Mutational analysis of a minibinder against a MobA-like NTP transferase domain

The target was a MobA-like NTP transferase domain-containing protein from Vibrionaceae, possibly a single domain of it. The site comprised an exposed strand, a neighbouring helix and the C-terminal region. The binder was a 76-residue miniprotein. All structures and binding changes below were computed, not observed experimentally.

Target sequence: MIKLAAVILAAGRASRFKQCKALAEINGAPLISFPINAAAAITKDIFITTGFWHKELESACQKHNWPARILYIDTWEEGIGSVISSVTGKLEKEYDAILFMLADQPAVSSDNVALLWKVFIEHINDAVCCQYHDTIGVPAIASNTLFEELKMLEGESGAKYLLNNGKHVVNVVAIDQCHIDIDTQEDLDNYVHYLNHMASLW

Starting binder sequence: RELRISEEKYDGKGRRYFDTEDVEEELLEMALERLRELKAEGLSREELKEFAREHAGMLIRFPIYRRAFERVLEEE

Structure prediction before any mutation:
Amino acid sequence: MIKLAAVILAAGRASRFKQCKALAEINGAPLISFPINAAAAITKDIFITTGFWHKELESACQKHNWPARILYIDTWEEGIGSVISSVTGKLEKEYDAILFMLADQPAVSSDNVALLWKVFIEHINDAVCCQYHDTIGVPAIASNTLFEELKMLEGESGAKYLLNNGKHVVNVVAIDQCHIDIDTQEDLDNYVHYLNHMASLW
Amino acid sequence: RELRISEEKYDGKGRRYFDTEDVEEELLEMALERLRELKAEGLSREELKEFAREHAGMLIRFPIYRRAFERVLEEE
């Protein structure tokens, strides 16, 4: 039985918002609630990495009773590579694999995450990742065979190099919805408009 | 149930690749399986419609999938 942890990466400043971006709302629901709900389809062990907005995220987690645990990453200012390195080091003894998700991809569904998990358990892999547009990335499931290299990440460098260096068995799943990320209020408003339009056609 | 993949496909770097068509077919099947399970559990027609609407973003691009959901809602 493969023991999976989900890690939602929310430690950054997101300085283009006056407030915490992860808590910006889509029709009354905080942005981060979407990846939390998606991850809950495949694991009960959900972690939110925090840094700059730690107090706000901790308070919101309690208020909304999310099925997730807050992990403050004291090296958050060094960049996302350092956050991934730190959380991998904290989880490596208890988990066989880690699902990494960003806090700002609201279009990633529970079915998307369940498909990644199904690919991961049915095939030989070091990682399963999403392909969208011209890129590959998160959401991604990393096997414990990658944990030593994940712990070596530094600064602003993410895991993309490891997925592309040809040294690992990487399975790639084309999930176009993963390209949608929220960086600004305009992105949020456009996404809400898109959702309302699509629902009206049903 | 095993993934519905008819043949092995690879990208330009030799990585096993699950393309858009295979992914969309699998996501639809997963949603239909769940919808049928909920129907069998006795959820109301309105509850079943709400589940189907939650998949609207996935289905709008592919009207045939919307028709498949509507057909399941009407099955006895």
């Amino acid at each position: 039985m493969i023991k999976l942890a989900a890690v939602i990466l929310a430690a950054g400043r997101a300085s283009r918002f006056k407030q915490c971006k992860a808590l910006a709302e889509i029709n009354g629901a905080p942005l981060i609630s979407f990846p939390i709900n998606a991850a809950a389809a495949i694991t009960k062990d959900i972690f939110i990495t925090t840094g700059f907005w730690h107090k706000e995220l901790e308070s919101a987690c309690q208020k909304h009773n999310w099925p997730a645990r807050i992990l403050y990453i004291d090296t958050w200012e060094e960049g996302i590579g350092s956050v991934i390195s730190s959380v991998t080091g904290k989880l490596e003894k208890e988990y066989d694999a880690i699902l990494f998700m960003l806090a700002d991809q609201p279009a990633v569904s529970s079915d998307n995450v369940a498909l990644l998990w199904k690919v991961f358990i049915e095939h030989i892999n070091d990682a399963v990742c999403c392909q969208y547009h011209d890129t590959i990335g998160v959401p991604a499931i990393a096997s414990n065979t990658l944990f030593e290299e994940l712990k070596m990440l530094e600064g602003e460098s993410g895991a993309k190099y490891l997925l592309n260096n040809g040294k690992h068995v990487v399975n790639v799943v084309a999930i176009d919805q993963c390209h949608i990320d929220i960086d600004t209020q305009e992105d949020l408003d456009n996404y809400v408009h898109y959702l309302n339009h699509m629902a009206s056609l049903w | 149930r095993e993934l519905r993949i008819s043949e092995e496909k690879y990208d330009g770097k030799g990585r096993r690749y699950f393309d858009t068509e295979d992914v969309e077919e699998e996501l639809l099947e997963m949603a239909l399986e769940r919808l049928r399970e909920l129907k069998a559990e006795g959820l109301s027609r309105e509850e079943l419609k709400e589940f189907a609407r939650e998949h609207a973003g996935m289905l709008i691009r592919f009207p045939i999938y919307r028709r498949a959901f509507e057909r399941v809602l009407e099955e006895e």

The starting design, which served as the first running best, paired its strand with target Val172 and Ala174. Its first helix lay against target Asp111, Leu115 and Lys118, and its other helices reached target Trp202. Mutations always refer to the binder.

1. The predicted affinity conferred by F18I with I60A trailed far behind that of the running best. Binder Phe18, in the strand, had contacted target Val119, His123 and Val173, while loop residue Ile60 only grazed target Met198 and Trp202. The variant could not be placed reliably, leaving the loss unexplained.

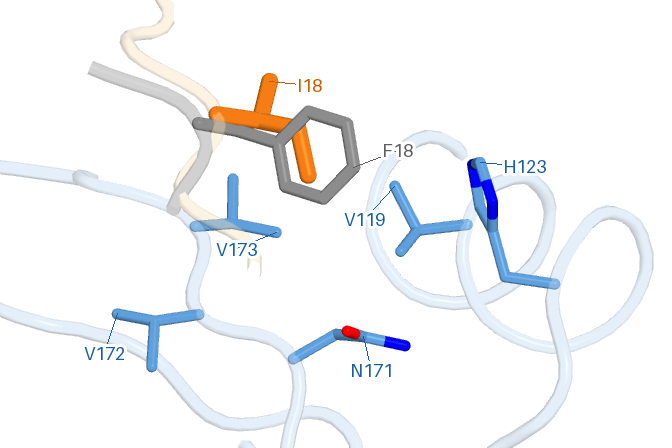
F18I near target Val119, His123 and Val173, with the old side chain gray, the new one orange and target residues blue. Here and below, any dashes link polar atoms that lie close in one sampled model; the text follows the consensus of the predictions, so the two can differ.

2. E2Q with R15W barely moved predicted binding. In the binder's loop, Arg15 had hydrogen-bonded to target Asn164 and lain against Ile136, Val170 and Val172. Tryptophan kept those nonpolar contacts and bonded to the target's Leu163 backbone instead, suggesting that another large hydrogen-bond donor could serve. Position 2 remained peripheral.

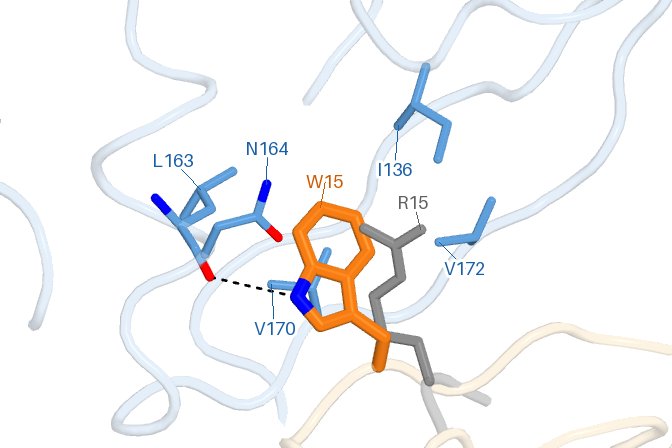
R15W with target Ile136, Leu163, Asn164, Val170 and Val172.

3. The E26P/A31V variant was predicted to bind far more weakly than the running best. Both positions lay in the binder's first helix, where Glu26 formed a salt bridge with target Lys118 and Ala31 brushed target Asp111. No dependable complex emerged. Proline removed the charge and may have distorted the helix, although its effect was not isolated.

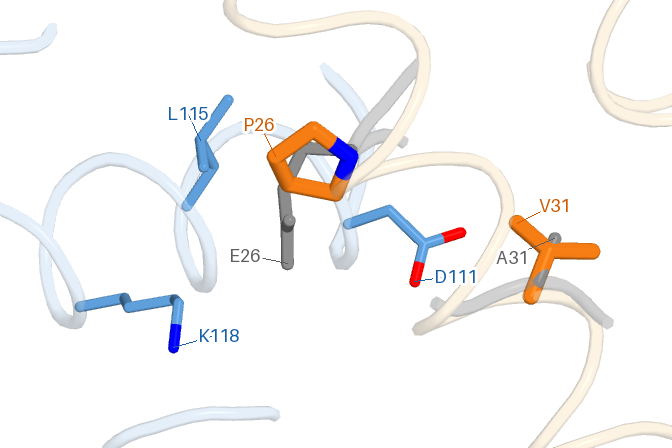
E26P and A31V with target Asp111, Leu115 and Lys118.

4. In the F18I/I60G variant, the binder's modelled hold was essentially unchanged. Binder Ile18 kept the backbone pairing and the contacts with target Val119 and Val173, while binder Arg16 took over the packing against target His123. Position 60 stayed marginal. An aromatic ring thus seemed dispensable at position 18, making variant 1 harder to explain.

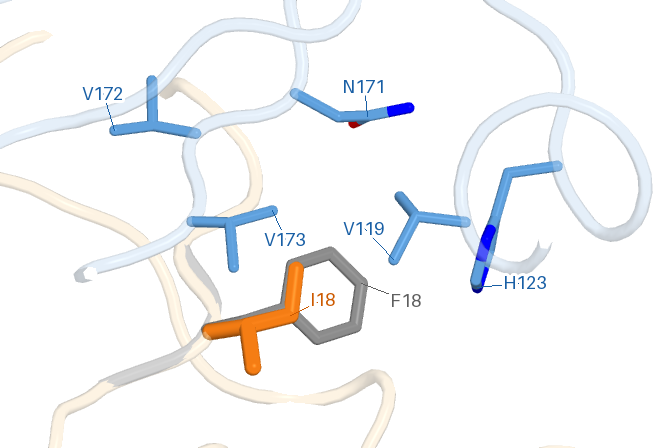
F18I with target Val119, His123, Val172 and Val173.

5. Here F18I with R61E raised predicted binding. Binder Ile18 behaved as in variant 4. In the third helix, Arg61 had scarcely reached target Asp176, whereas glutamate hydrogen-bonded to target Ser109, Asn112 and Gln177 despite the nearby negative charge of Asp111. Binder Met58 and Phe62 also gained contacts with target Tyr191 and Met198, respectively. The new polar bonds plausibly contributed, although R61E was not tested alone. This variant became the running best.

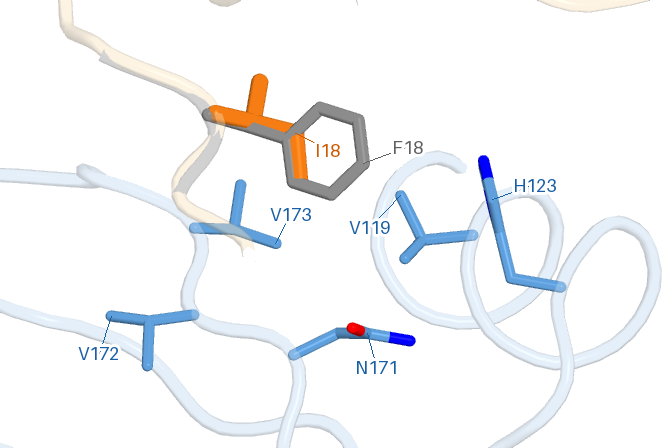
F18I beside target Val119, His123, Asn171 and Val173.

6. The affinity computed for L59M with Y65E fell below that of the running best. Binder Leu59, in the second helix, had touched target Ile180 and bonded through its backbone to Tyr194. Binder Tyr65, in the third, had hydrogen-bonded to target Asp111. Neither replacement kept a stable contact, and glutamate was probably a poor partner for that aspartate.

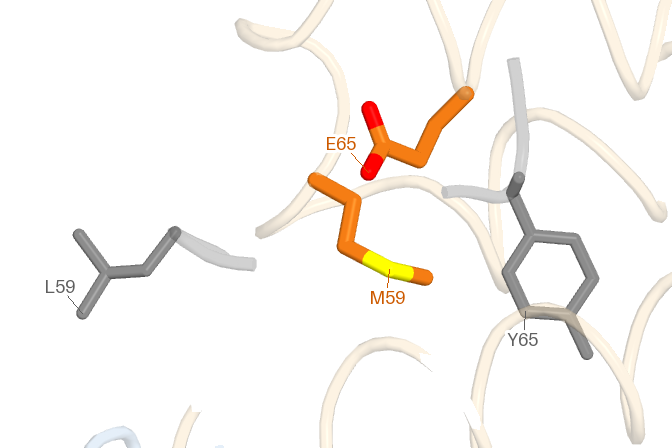
L59M and Y65E, with the old binder overlaid on the new pose and no target residue close enough to draw.

7. Y17R with Y65F impaired predicted binding. Binder Tyr17 had covered target Val172 and Ala174 and hydrogen-bonded to Gln131, but arginine made only glancing contact. Binder Phe65 lacked the hydroxyl that had bonded to target Asp111. The binder also shifted, and either substitution could have been responsible.

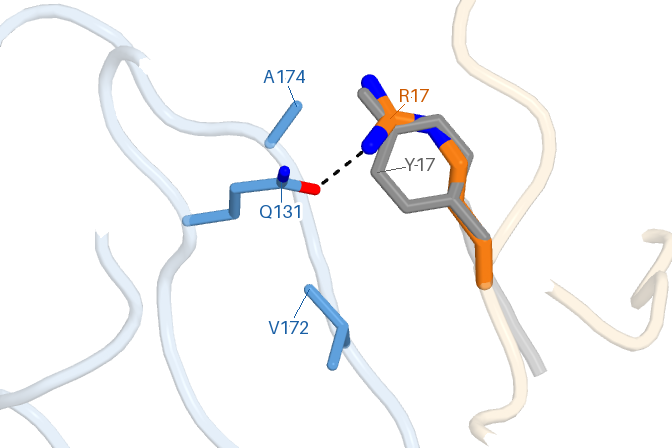
Y17R with target Gln131, Val172 and Ala174.

8. The E61D/F69L variant was predicted to bind about as well as the running best. The shorter binder Asp61 kept hydrogen bonds to target Ser109 and Gln177 but lost Asn112. Binder Leu69, in the third helix, still met target Trp202. Both conservative changes appeared tolerable, but neither was retained.

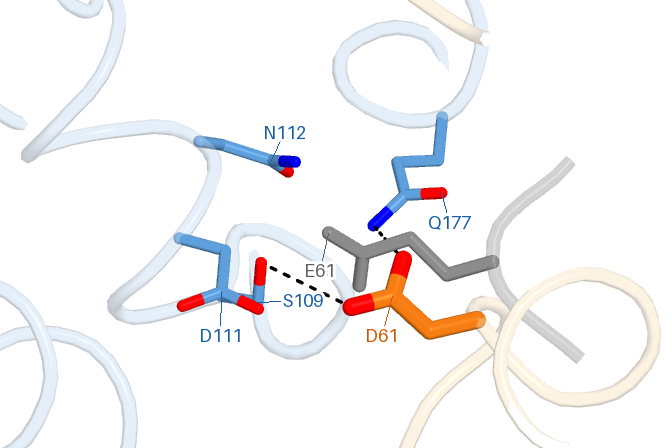
E61D with target Ser109, Asp111, Asn112 and Gln177.

9. In the G12E/F69L variant, the binder's predicted hold was stronger. Loop position 12 made no lasting target contact before or after, and Leu69 only skimmed target Trp202, so direct contacts did not explain the gain. Elsewhere, binder Leu59 met target Ser109 and binder Ile60 settled against target Ala107 and Tyr191, suggesting an indirect improvement in fit. This variant became the running best, carrying F18I and R61E forward.

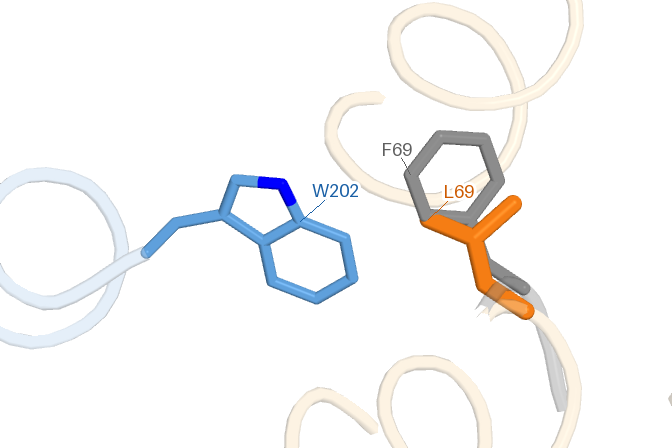
F69L with target Trp202.

10. Here I60A with Y65S lowered predicted binding. Binder Ile60 had by now occupied a hydrophobic patch of target Ala107, Tyr191, Tyr194 and Leu195, whereas alanine merely grazed Gln177. Binder Ser65 touched target Trp202, which tyrosine had only brushed. Losing the patch was a plausible cause, since Ile60 had still been peripheral when glycine was tolerated in variant 4.

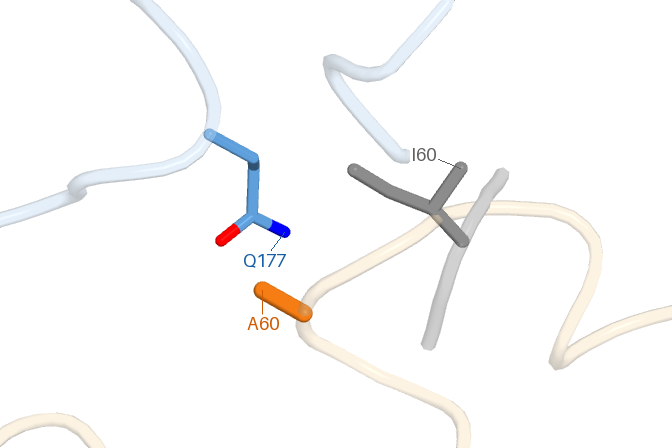
I60A with target Gln177, the old binder overlaid on the new pose.

11. The predicted affinity conferred by E24R with L59V trailed that of the running best. Position 24, in the first helix, stayed clear of the target. Binder Val59 contacted target Tyr194 instead of Ser109, and binder Ile60 lost target Ala107, Tyr191 and Leu195. The β-branched valine may have displaced its neighbour.

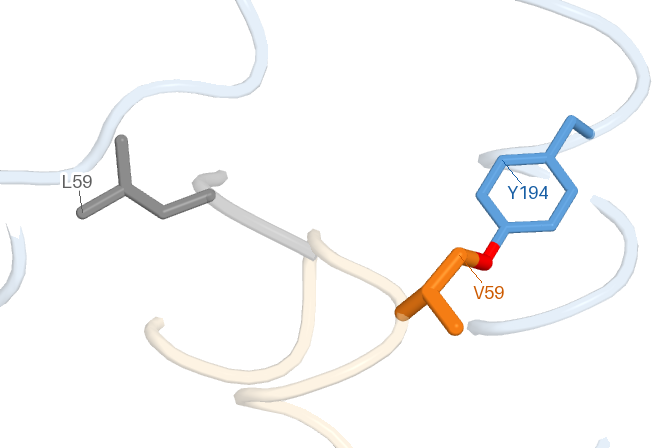
L59V with target Tyr194, the old binder overlaid on the new pose.

12. R15L with Y65S greatly impaired predicted binding. Binder Leu15 lay against target Ile136, Val170 and Val172 but could not reproduce arginine's hydrogen bonds to Leu163 and Asn164. Binder Ser65 bonded to target Asp111, yet the pose shifted and the binder's N-terminus lost contacts with target Lys118. Given variant 2, position 15 may have needed a donor as well as bulk.

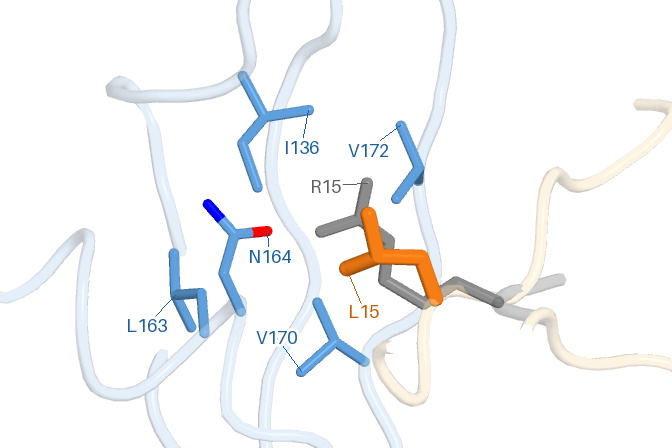
R15L with target Ile136, Leu163, Asn164, Val170 and Val172.

13. The R15L/A56P variant was predicted to be a weaker binder than the running best. Binder Leu15 again lacked the bonds to target Leu163 and Asn164. In the second helix, Pro56 reached target Phe34 and Leu195, which alanine had not. Any benefit was apparently outweighed, perhaps by the missing bonds or by helix strain.

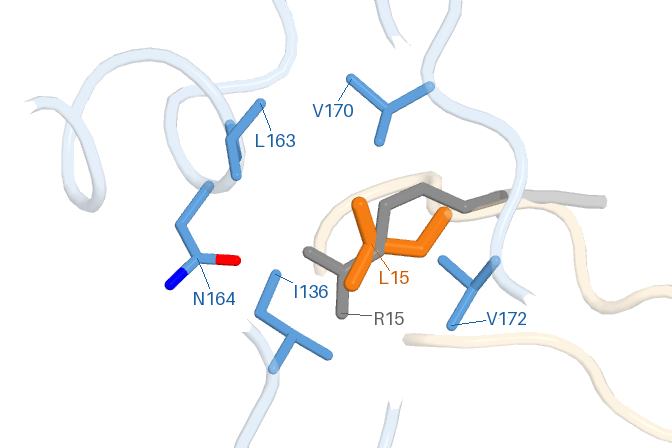
R15L beside target Leu163, Asn164, Val170 and Val172.

14. In the A56P/Y65S variant, the binder's computed hold was much weaker. This time binder Pro56 made no persistent contact, while Ser65 touched target Trp202. Binder Leu59, Ile60 and Phe62 lost target Ser109, Tyr191 and Ala199, respectively. The mutations may together have unsettled this segment, although the contacts did not account for so large a drop.

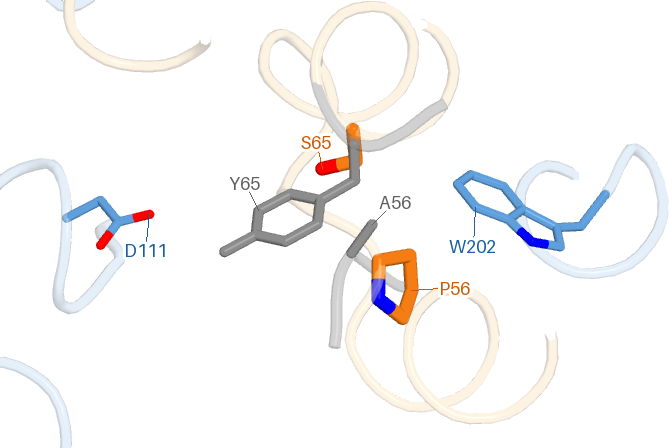
Y65S and A56P with target Asp111 and Trp202.

15. Here A56P with L59V reduced predicted binding. Binder Pro56 again stayed off the target, and Val59 left target Ser109 and only skirted Leu195 and Met198. Binder Ile60 lost the same contacts as in variant 11, supporting the inference that Leu59 helped position it.

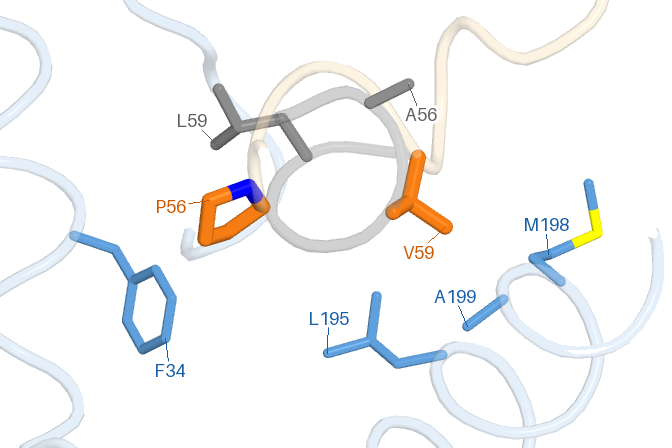
L59V and A56P with target Phe34, Leu195, Met198 and Ala199, the old binder overlaid on the new pose.

16. The affinity modelled for I60V with F62H was below that of the running best. Binder Val60 kept target Ala107 and Tyr194 and gained Gln177, but lost Tyr191 and Leu195. In the third helix, His62 retained phenylalanine's contacts with target Met198 and Trp202 but not Ala199. Smaller or more polar side chains probably covered this greasy surface less well.

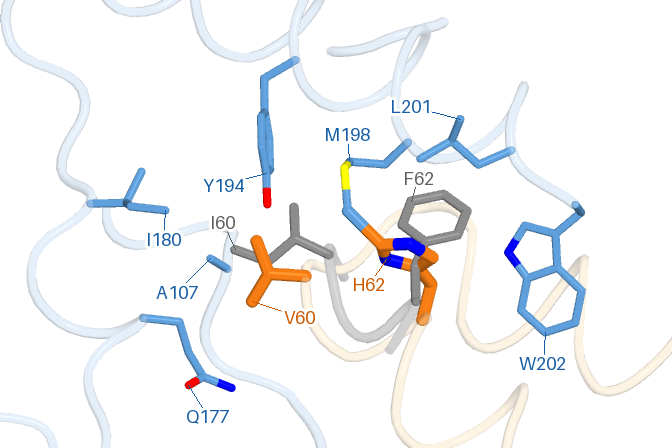
I60V and F62H with target Ala107, Gln177, Tyr194, Met198 and Trp202.

Variant 9, carrying G12E, F18I, R61E and F69L, was the best design overall and was predicted, with a confidently modelled interface, to bind far better than the start.

Final binder sequence: RELRISEEKYDEKGRRYIDTEDVEEELLEMALERLRELKAEGLSREELKEFAREHAGMLIEFPIYRRALERVLEEE

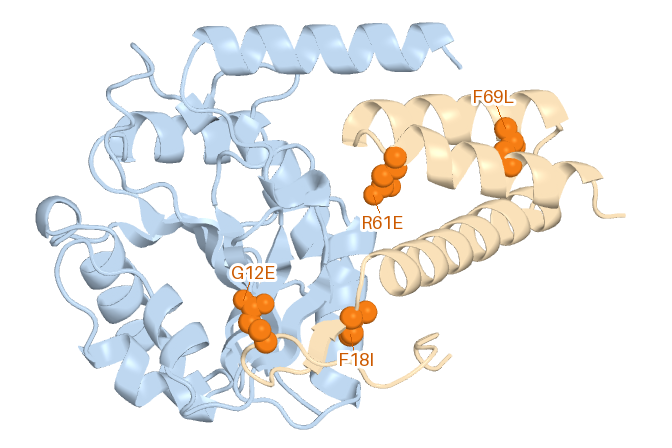
The final complex, with the target pale blue, the binder pale orange and side chains that differ from the start as orange spheres.

Although all mutations were tested in pairs, the predictions favored a consistent arrangement. A binder strand paired with target Val172 and Ala174, with tyrosine at position 17 reaching target Gln131 and isoleucine or phenylalanine at 18 covering target Val119 and Val173. Position 15 suited a large hydrogen-bond donor directed toward target Leu163 and Asn164. The first helix covered target Leu115, with Glu26 opposite target Lys118. Binder Leu59, Ile60 and Phe62 supplied hydrophobic bulk, the latter two against the target's C-terminal helix, and glutamate or aspartate at 61 accepted a hydrogen bond from target Ser109.

The predictions disfavored proline at helical positions 26 and 56, leucine at 15, arginine at 17, and smaller or more polar side chains at 59, 60 and 62 once the hydrophobic patch was engaged. They also favored keeping binder Tyr65, since every variant replacing it was predicted to bind more weakly, even when it had little direct contact.